The binder, a nanobody, covers a surface of a DUF1905 domain-containing protein from Gemmatimonadota that is built from β-strands, neighbouring loops and a small part of a helix. Several tryptophans lie there among polar and charged side chains.

Target sequence: MSVSYGGEFTAKLRRYPGKGGWTFAPVPEEYAPRVTHGWGRTPVHATVDGVTWETSVWRGKNGETLLAIPKHVRRGKGDGDAVRVAIRFTAL

Starting nanobody: QVQLQESGGGLVQPGGSLRLSCAASGSVESILLMGWYRQPPGKQREWVATINNRGDTRYADSVKGRFAISRDNAKNTVYLQMNDLKPEDTAVYYCNAFDEEGFSWGQGTQVTVSS

Predicted structure:
């Protein structure tokens, strides 16, 4: 049986035009994974506004932990909008 | 959508070698990272190796010095060269790709290391 880590929080979406125009949810440090699989990346199951998928969080160059939110998940929400986020991961 | 197809698994004796291949198709232009995970019998899937678009690599400690990940960008294919194989390397090996949509996974290829 594996141990699950993570948590649930509200995040304000941010669009990063220089990163291919991806939209991210910042992950609070208290819920951010500490172990990475290269380049600050950690696999998670993410749930955003009721939609669950497998993805990864990654630590950006300024120390922030970010979760990319696909268009089909955010359903028209964009920069500045709030989403309810849950992440779960088993990596230590 | 990215589709991944693994190949190259099989049965091998301890000390032997195998090369796994993973061909990516579909929306391959958006892929940032490709890599390999494995799931040993009765255990959780674990990370093995990752390669980025520039060819830089990272490895789990358990495989450093024995495994080498590489890619052929023209073929959108990633390889895992596995040398000095041990019984604990027995697992289903999964290729993955990471982009904005998250992880994409192949169906897996079985590697069995047994005498």
């Amino acid at each position: 049986m594996s141990v699950s880590y993570g948590g649930e929080f509200t995040a304000k979406l941010r669009r990063y035009p220089g990163k291919g125009g991806w939209t991210f949810a910042p992950v609070p440090e208290e819920y951010a994974p500490r172990v990475t699989h290269g380049w600050g990346r950690t696999p998670v199951h993410a749930t955003v506004d009721g939609v669950t998928w497998e993805t990864s969080v990654w630590r950006g160059k300024n120390g922030e932990t970010l979760l990319a939110i696909p268009k089909h998940v955010r359903r028209g929400k964009g920069d500045g909008d709030a989403v309810r986020v849950a992440i779960r991961f088993t990596a230590l | 959508q990215v589709q991944l197809q693994e190949s190259g698994g099989g049965l091998v004796q301890p000390g032997g070698s195998l090369r796994l291949s993973c061909a990516a198709s579909g929306s391959v232009e958006s892929i940032l990272l490709m890599g390999w995970y494995r799931q040993p019998p009765g255990k959780q899937r674990e990370w093995v190796a990752t390669i980025n678009n520039r060819g830089d690599t990272r490895y789990a400690d358990s495989v450093k010095g024995r495994f080498a990940i590489s890619r052929d960008n023209a073929k959108n294919t990633v390889y895992l060269q596995m040398n000095d194989l041990k019984p604990e390397d027995t697992a289903v090996y999964y290729c993955n790709a990471f982009d904005e949509e998250g992880f994409s996974w192949g169906q897996g290829t079985q590697v069995t290391v047994s005498s």

All structures and outcomes come from structure prediction, and binding has not been measured. Numbering is sequential along each chain rather than by an antibody scheme, and every substitution is in the binder. The starting design, which cannot be placed on the target with confidence, is the initial running best.

As a result of T50I/G102Y, predicted affinity increases. The binder now adopts a defined pose, with I50 in CDR2 against target W39, and Y102 in CDR3 against target W53 and hydrogen-bonded to target H72. Both substitutions add surface suited to aromatic partners, although their contributions cannot be separated. This mutant becomes the running best.

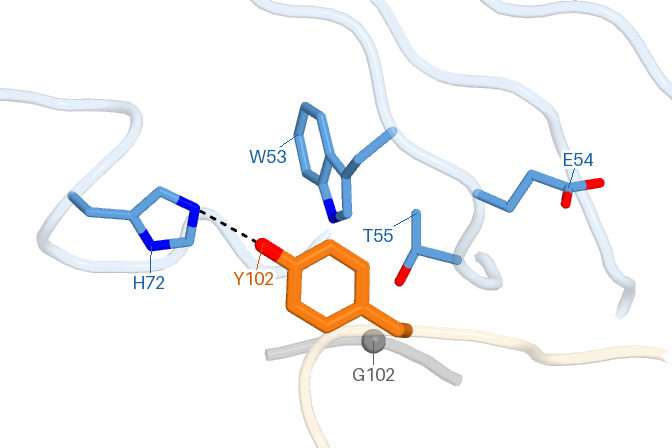
G102Y near target W53, E54, T55 and H72, with the old side chain in gray, the new one in orange and target residues in blue. Here and below, any dashes link polar atoms that lie close in one sampled model; the description keeps to bonds found in a majority of the models.

Under E101D/Y102M, predicted affinity for the target goes down. In the running best, CDR3 residue E101 rests on target W22 and P70 and hydrogen-bonds through its backbone to target W53 and T55. The mutant has no reliable pose. The shorter reach of aspartate, the loss of the tyrosine ring, or both may be responsible.

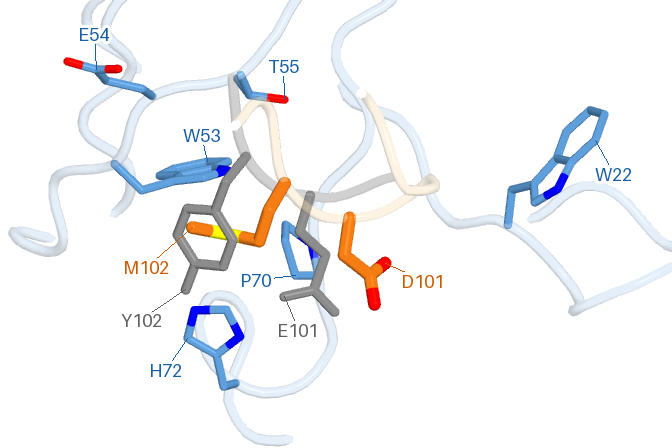
E101D/Y102M with target W22, W53, T55, P70 and H72.

For F103N, the prediction is enhanced binding. The CDR3 phenylalanine lies against target P43 and T55. Asparagine keeps its backbone pairing with target E54 and adds hydrogen bonds to target R41, S56 and the T55 backbone, while binder N96 also bonds to R41. A small amide appears to suit this polar patch better than a ring, and the substitution is carried forward.

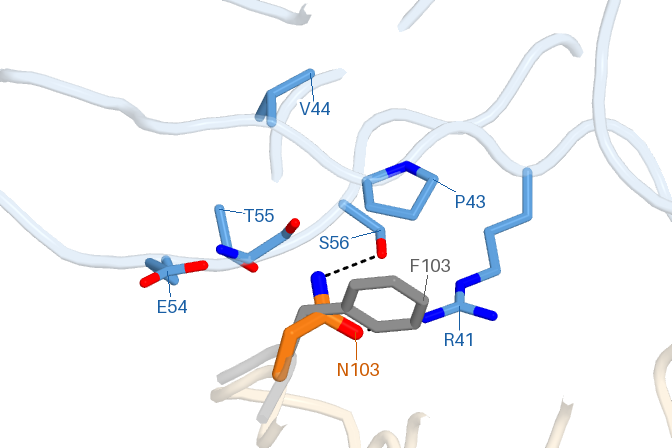
F103N with target R41, P43, E54, T55 and S56.

Carrying L32K/L33W, the nanobody is probably a much stronger binder than the running best. In CDR1, K32 only grazes target W22, where leucine had no stable contact. W33 keeps the leucine's contacts with target W39 and W58 but leaves target R41, which gains a hydrogen bond from binder Y37. Aromatic packing against the tryptophans is a plausible cause, though neither substitution is tested alone. Both join the running best.

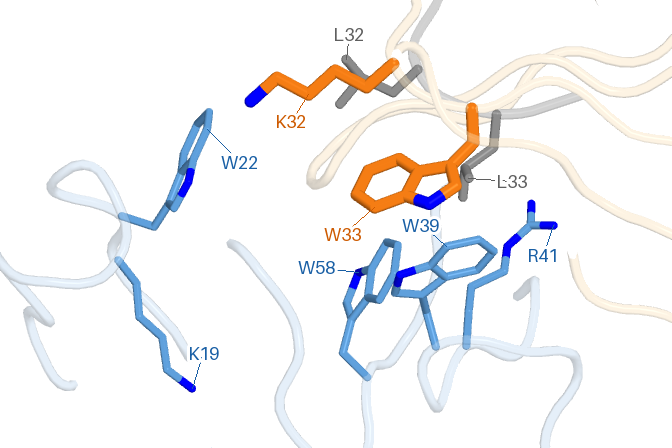
L32K/L33W with target K19, W22, W39, R41 and W58.

R58N/N103D is likely a large setback. D103 forms a salt bridge with target R41 in place of the asparagine's hydrogen bond. In CDR2, binder R58 spans target G38 and W39, whereas N58 reaches only W39. The reduced coverage may be costly, as may an acid beside target E54. The running best is unchanged.

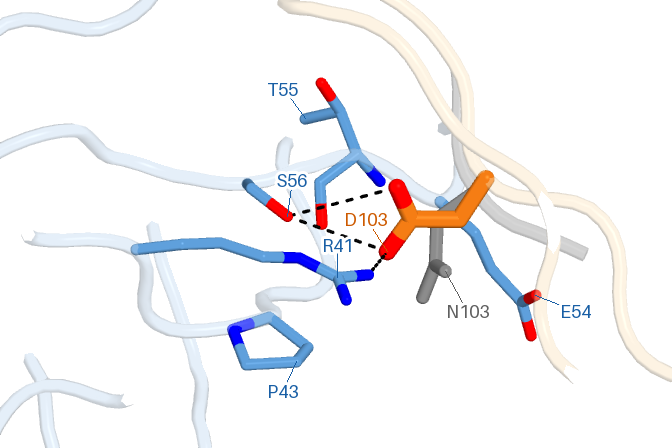
N103D with target R41, P43, E54, T55 and S56.

Modelled binding after I50V/N96R is much weaker. Valine keeps target W39 but loses G38. In CDR3, R96 bonds to target S56 and the R41 backbone, while binder Y37 loses its bond to R41 and binder W33 leaves target W58. A long cation beside the target's arginine may disturb this arrangement, and the smaller valine may contribute.

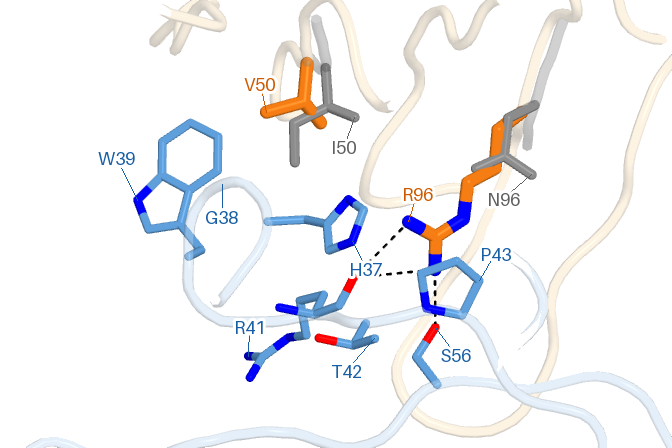
I50V/N96R with target G38, W39, R41, P43 and S56.

As a result of F98Y/E101F, predicted affinity decreases. F101 retains the glutamate's contacts and extends to target A68 and I69. However, CDR3 residue F98 touches both target R41 and W58, and Y98 keeps only R41. Hydrogen bonds from binder N96 to R41 and from binder E100 to W58 also disappear, which may outweigh the added hydrophobic contact.

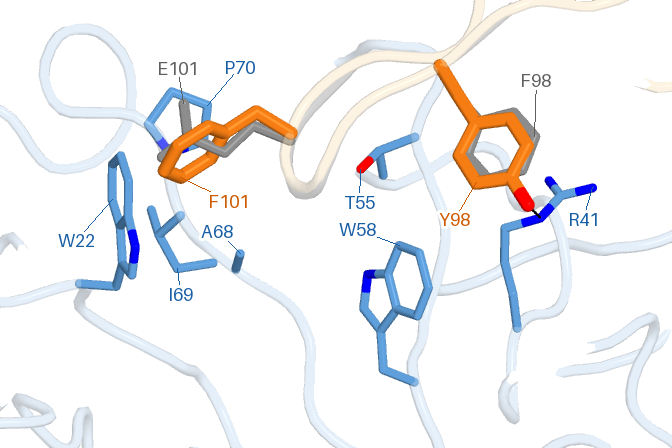
F98Y/E101F with target W22, R41, W58, A68, I69 and P70.

Under K32T/N52G, affinity for the target is expected to go down sharply. T32 loses the lysine's marginal contact with target W22. In CDR2, N52 lies against target W39, which glycine scarcely reaches, and binder Y37 no longer bonds to target R41. Removing the side chain at 52 may uncover W39 and loosen the loop, but an effect of K32T cannot be excluded.

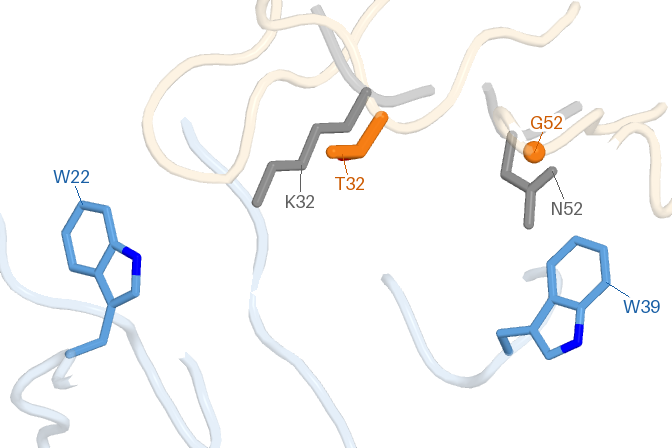
K32T/N52G with target W22 and W39.

For T57L/Y102W, the prediction is essentially no change in binding. CDR2 position 57 only brushes target W39 with either side chain. W102 gives up the tyrosine's contacts with target W53, P70 and H72 and lightly touches target E54 and T55. The contacts do not explain why this loss is tolerated, but it suggests that the H72 hydrogen bond is dispensable. The running best stays as it is.

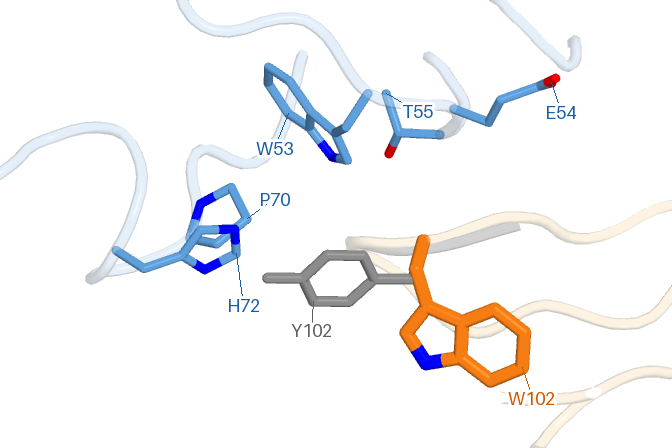
Y102W with target W53, E54, T55, P70 and H72.

Carrying I50H/D99L, the nanobody is probably a far weaker binder than the running best. H50 keeps target W39 but exchanges G38 for target H37. In CDR3, a faint contact between D99 and target W58 becomes a faint one between L99 and target R41. Binder W33 shifts from W58 to R41, and binder Y37 loses its bond to R41, suggesting that one or both substitutions unsettle the central packing.

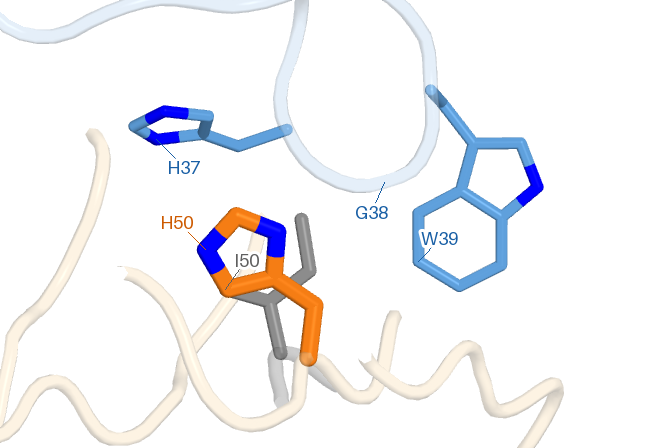
I50H with target H37, G38 and W39.

I50K/N96R is likely a major setback. The mutant cannot be positioned reliably, so its contacts are unknown. It replaces the hydrophobic partner of target G38 and W39, and the neutral hydrogen-bonding partner of target R41, with cations. Repulsion from R41 and the cost of burying charge are both plausible.

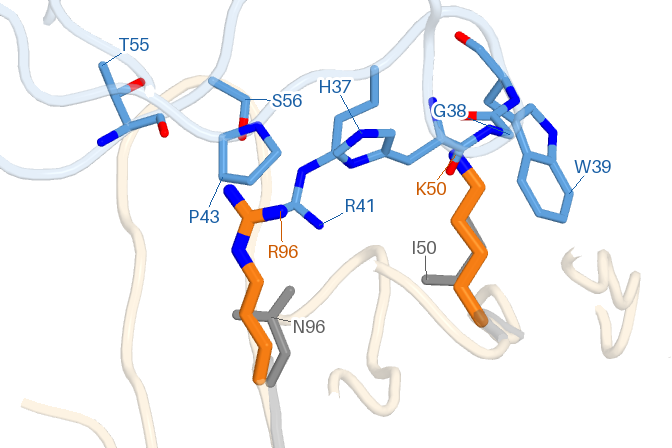
I50K/N96R laid onto the earlier design's pose, with target G38, W39, R41, P43 and S56.

Predicted binding after R58L/N103T is much weaker. The pose again becomes uncertain. Leucine lacks the length and flat cationic group with which binder R58 covers target G38 and W39, and threonine may be too short to replace the N103 bond to target R41. Either change could account for the result.

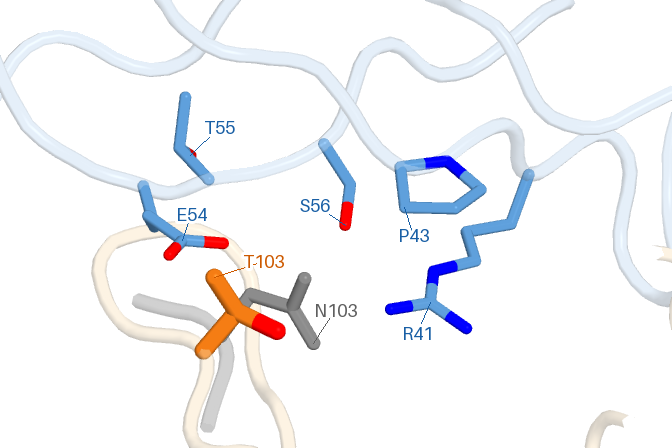
N103T laid onto the earlier design's pose, with target R41, P43, E54, T55 and S56.

As a result of F98Y alone, predicted affinity decreases steeply. Tyrosine keeps target R41 and W58, adds contact with target T55 and S56, and hydrogen-bonds to T55. Binder Y37, however, loses its bond to R41, and binder Q44 loses its bond to the target T90 backbone. The hydroxyl seems to be accommodated only at the expense of interactions elsewhere. The milder decline of F98Y/E101F hints that F101 partly compensates.

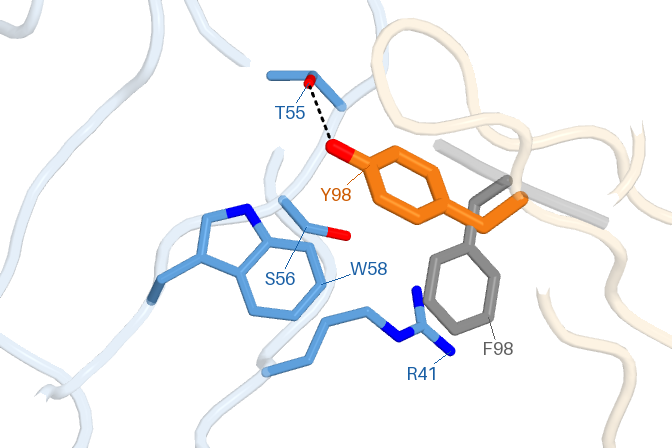
F98Y with target R41, T55, S56 and W58.

Under R58I/F98W, modelled affinity for the target goes down markedly. No dependable pose remains. Tryptophan may be too bulky for the place F98 occupies against target R41 and W58, consistent with the tyrosine result. The mutant also removes binder R58 from target G38 and W39, so the cause is unresolved.

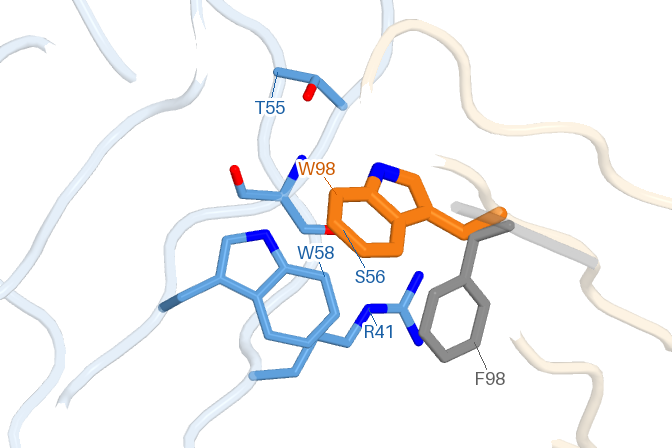
F98W laid onto the earlier design's pose, with target R41, T55, S56 and W58.

For W33Y/D56N, binding is predicted to be about the same. Y33 contacts target W39 and W58 as the tryptophan does, and N56 in CDR2 keeps the aspartate's contact with W39. A smaller aromatic ring appears sufficient at 33, and the charge at binder position 56 seems unimportant. The running best is retained.

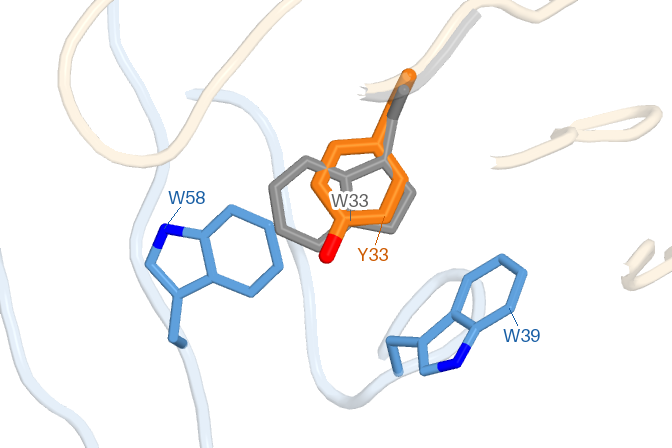
W33Y with target W39 and W58.

Carrying T57R/F98Y, the nanobody is probably a much weaker binder than the running best. R57, like threonine, stays at the edge of target W39. Y98 now hydrogen-bonds to target W58, but the bonds from binder Y37 to target R41 and from binder Q44 to target T90 are again lost. The resemblance to F98Y alone suggests that the tyrosine is enough to explain the decline.

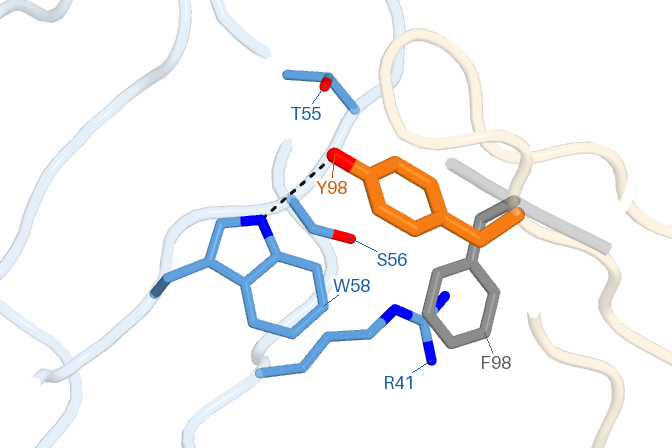
F98Y with target R41, T55, S56 and W58.

I50P/F98Y is likely a substantial setback. Proline keeps target W39 but loses G38, and Y98 exchanges target W58 for S56. Binder Y37 also separates from target H37. Proline may distort the strand leading into CDR2, but its effect cannot be distinguished from that of the already unfavorable tyrosine.

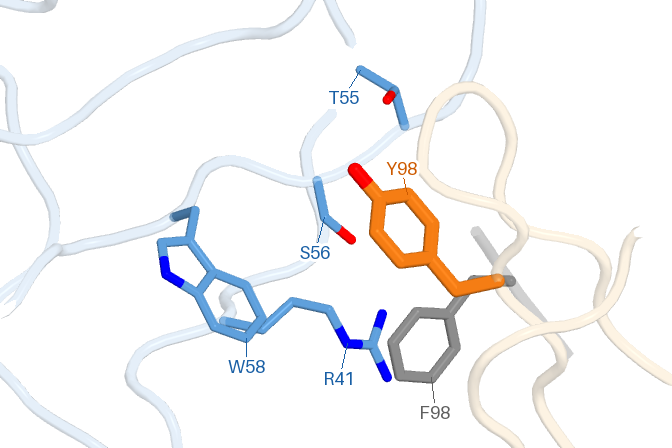
F98Y with target R41, T55, S56 and W58.

Computed binding after D99Y is far weaker. The aspartate only skims target W58, and the tyrosine makes no lasting target contact. Neighbouring binder E100 loses its contact with target W22 and its backbone bond to W58, and binder I50 leaves target G38. The effect is probably indirect, with D99 helping to maintain the shape of CDR3.

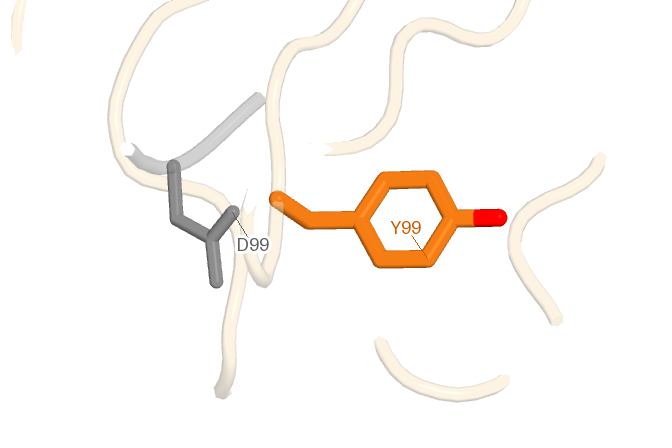
D99Y, with no target residue close enough to be drawn.

The best design overall carries L32K/L33W/T50I/G102Y/F103N. It has a confidently modelled interface and is predicted to bind far better than the starting nanobody.

Final sequence: QVQLQESGGGLVQPGGSLRLSCAASGSVESIKWMGWYRQPPGKQREWVAIINNRGDTRYADSVKGRFAISRDNAKNTVYLQMNDLKPEDTAVYYCNAFDEEYNSWGQGTQVTVSS

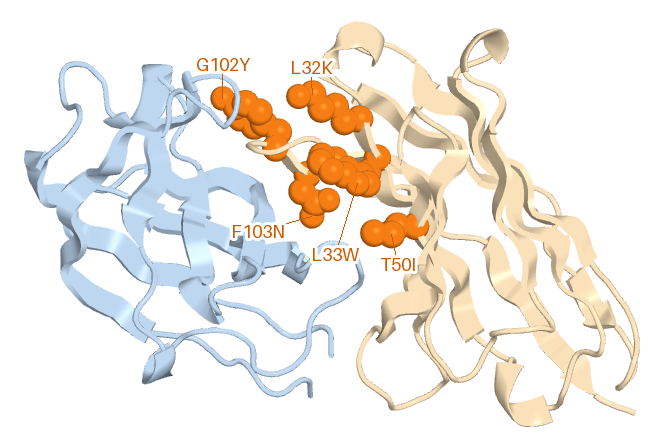
The whole final complex, with the target in pale blue, the binder in pale orange and side chains that differ from the start as orange spheres.

The predictions favor a binder that covers the target's tryptophans and gives its arginine neutral polar partners. Target W39 is surrounded by binder W33, I50, N52, D56 and R58, with W33 also reaching target W58. Position 33 accepts tryptophan or tyrosine, while isoleucine at 50, asparagine at 52 and arginine at 58 are preferred, although that evidence comes from paired substitutions. Target R41 takes hydrogen bonds from binder Y37, N96 and N103 and contacts F98, where phenylalanine is favored over larger rings. Binder residues 100 to 103 hold the target strand from W53 to W58 through backbone hydrogen bonds, and framework residues Q44, W47 and W105 complete the interface. Binder positions 56, 57 and 102 tolerate some variation, and an aromatic side chain is the best-supported choice at 102.

The predictions argue against cations at 50 and 96, shorter side chains at 52 and 58, tyrosine at 98 and a bulky replacement for D99. They also disfavor new contacts gained at the expense of the Y37 bond to target R41, whose loss accompanies several of the largest predicted declines.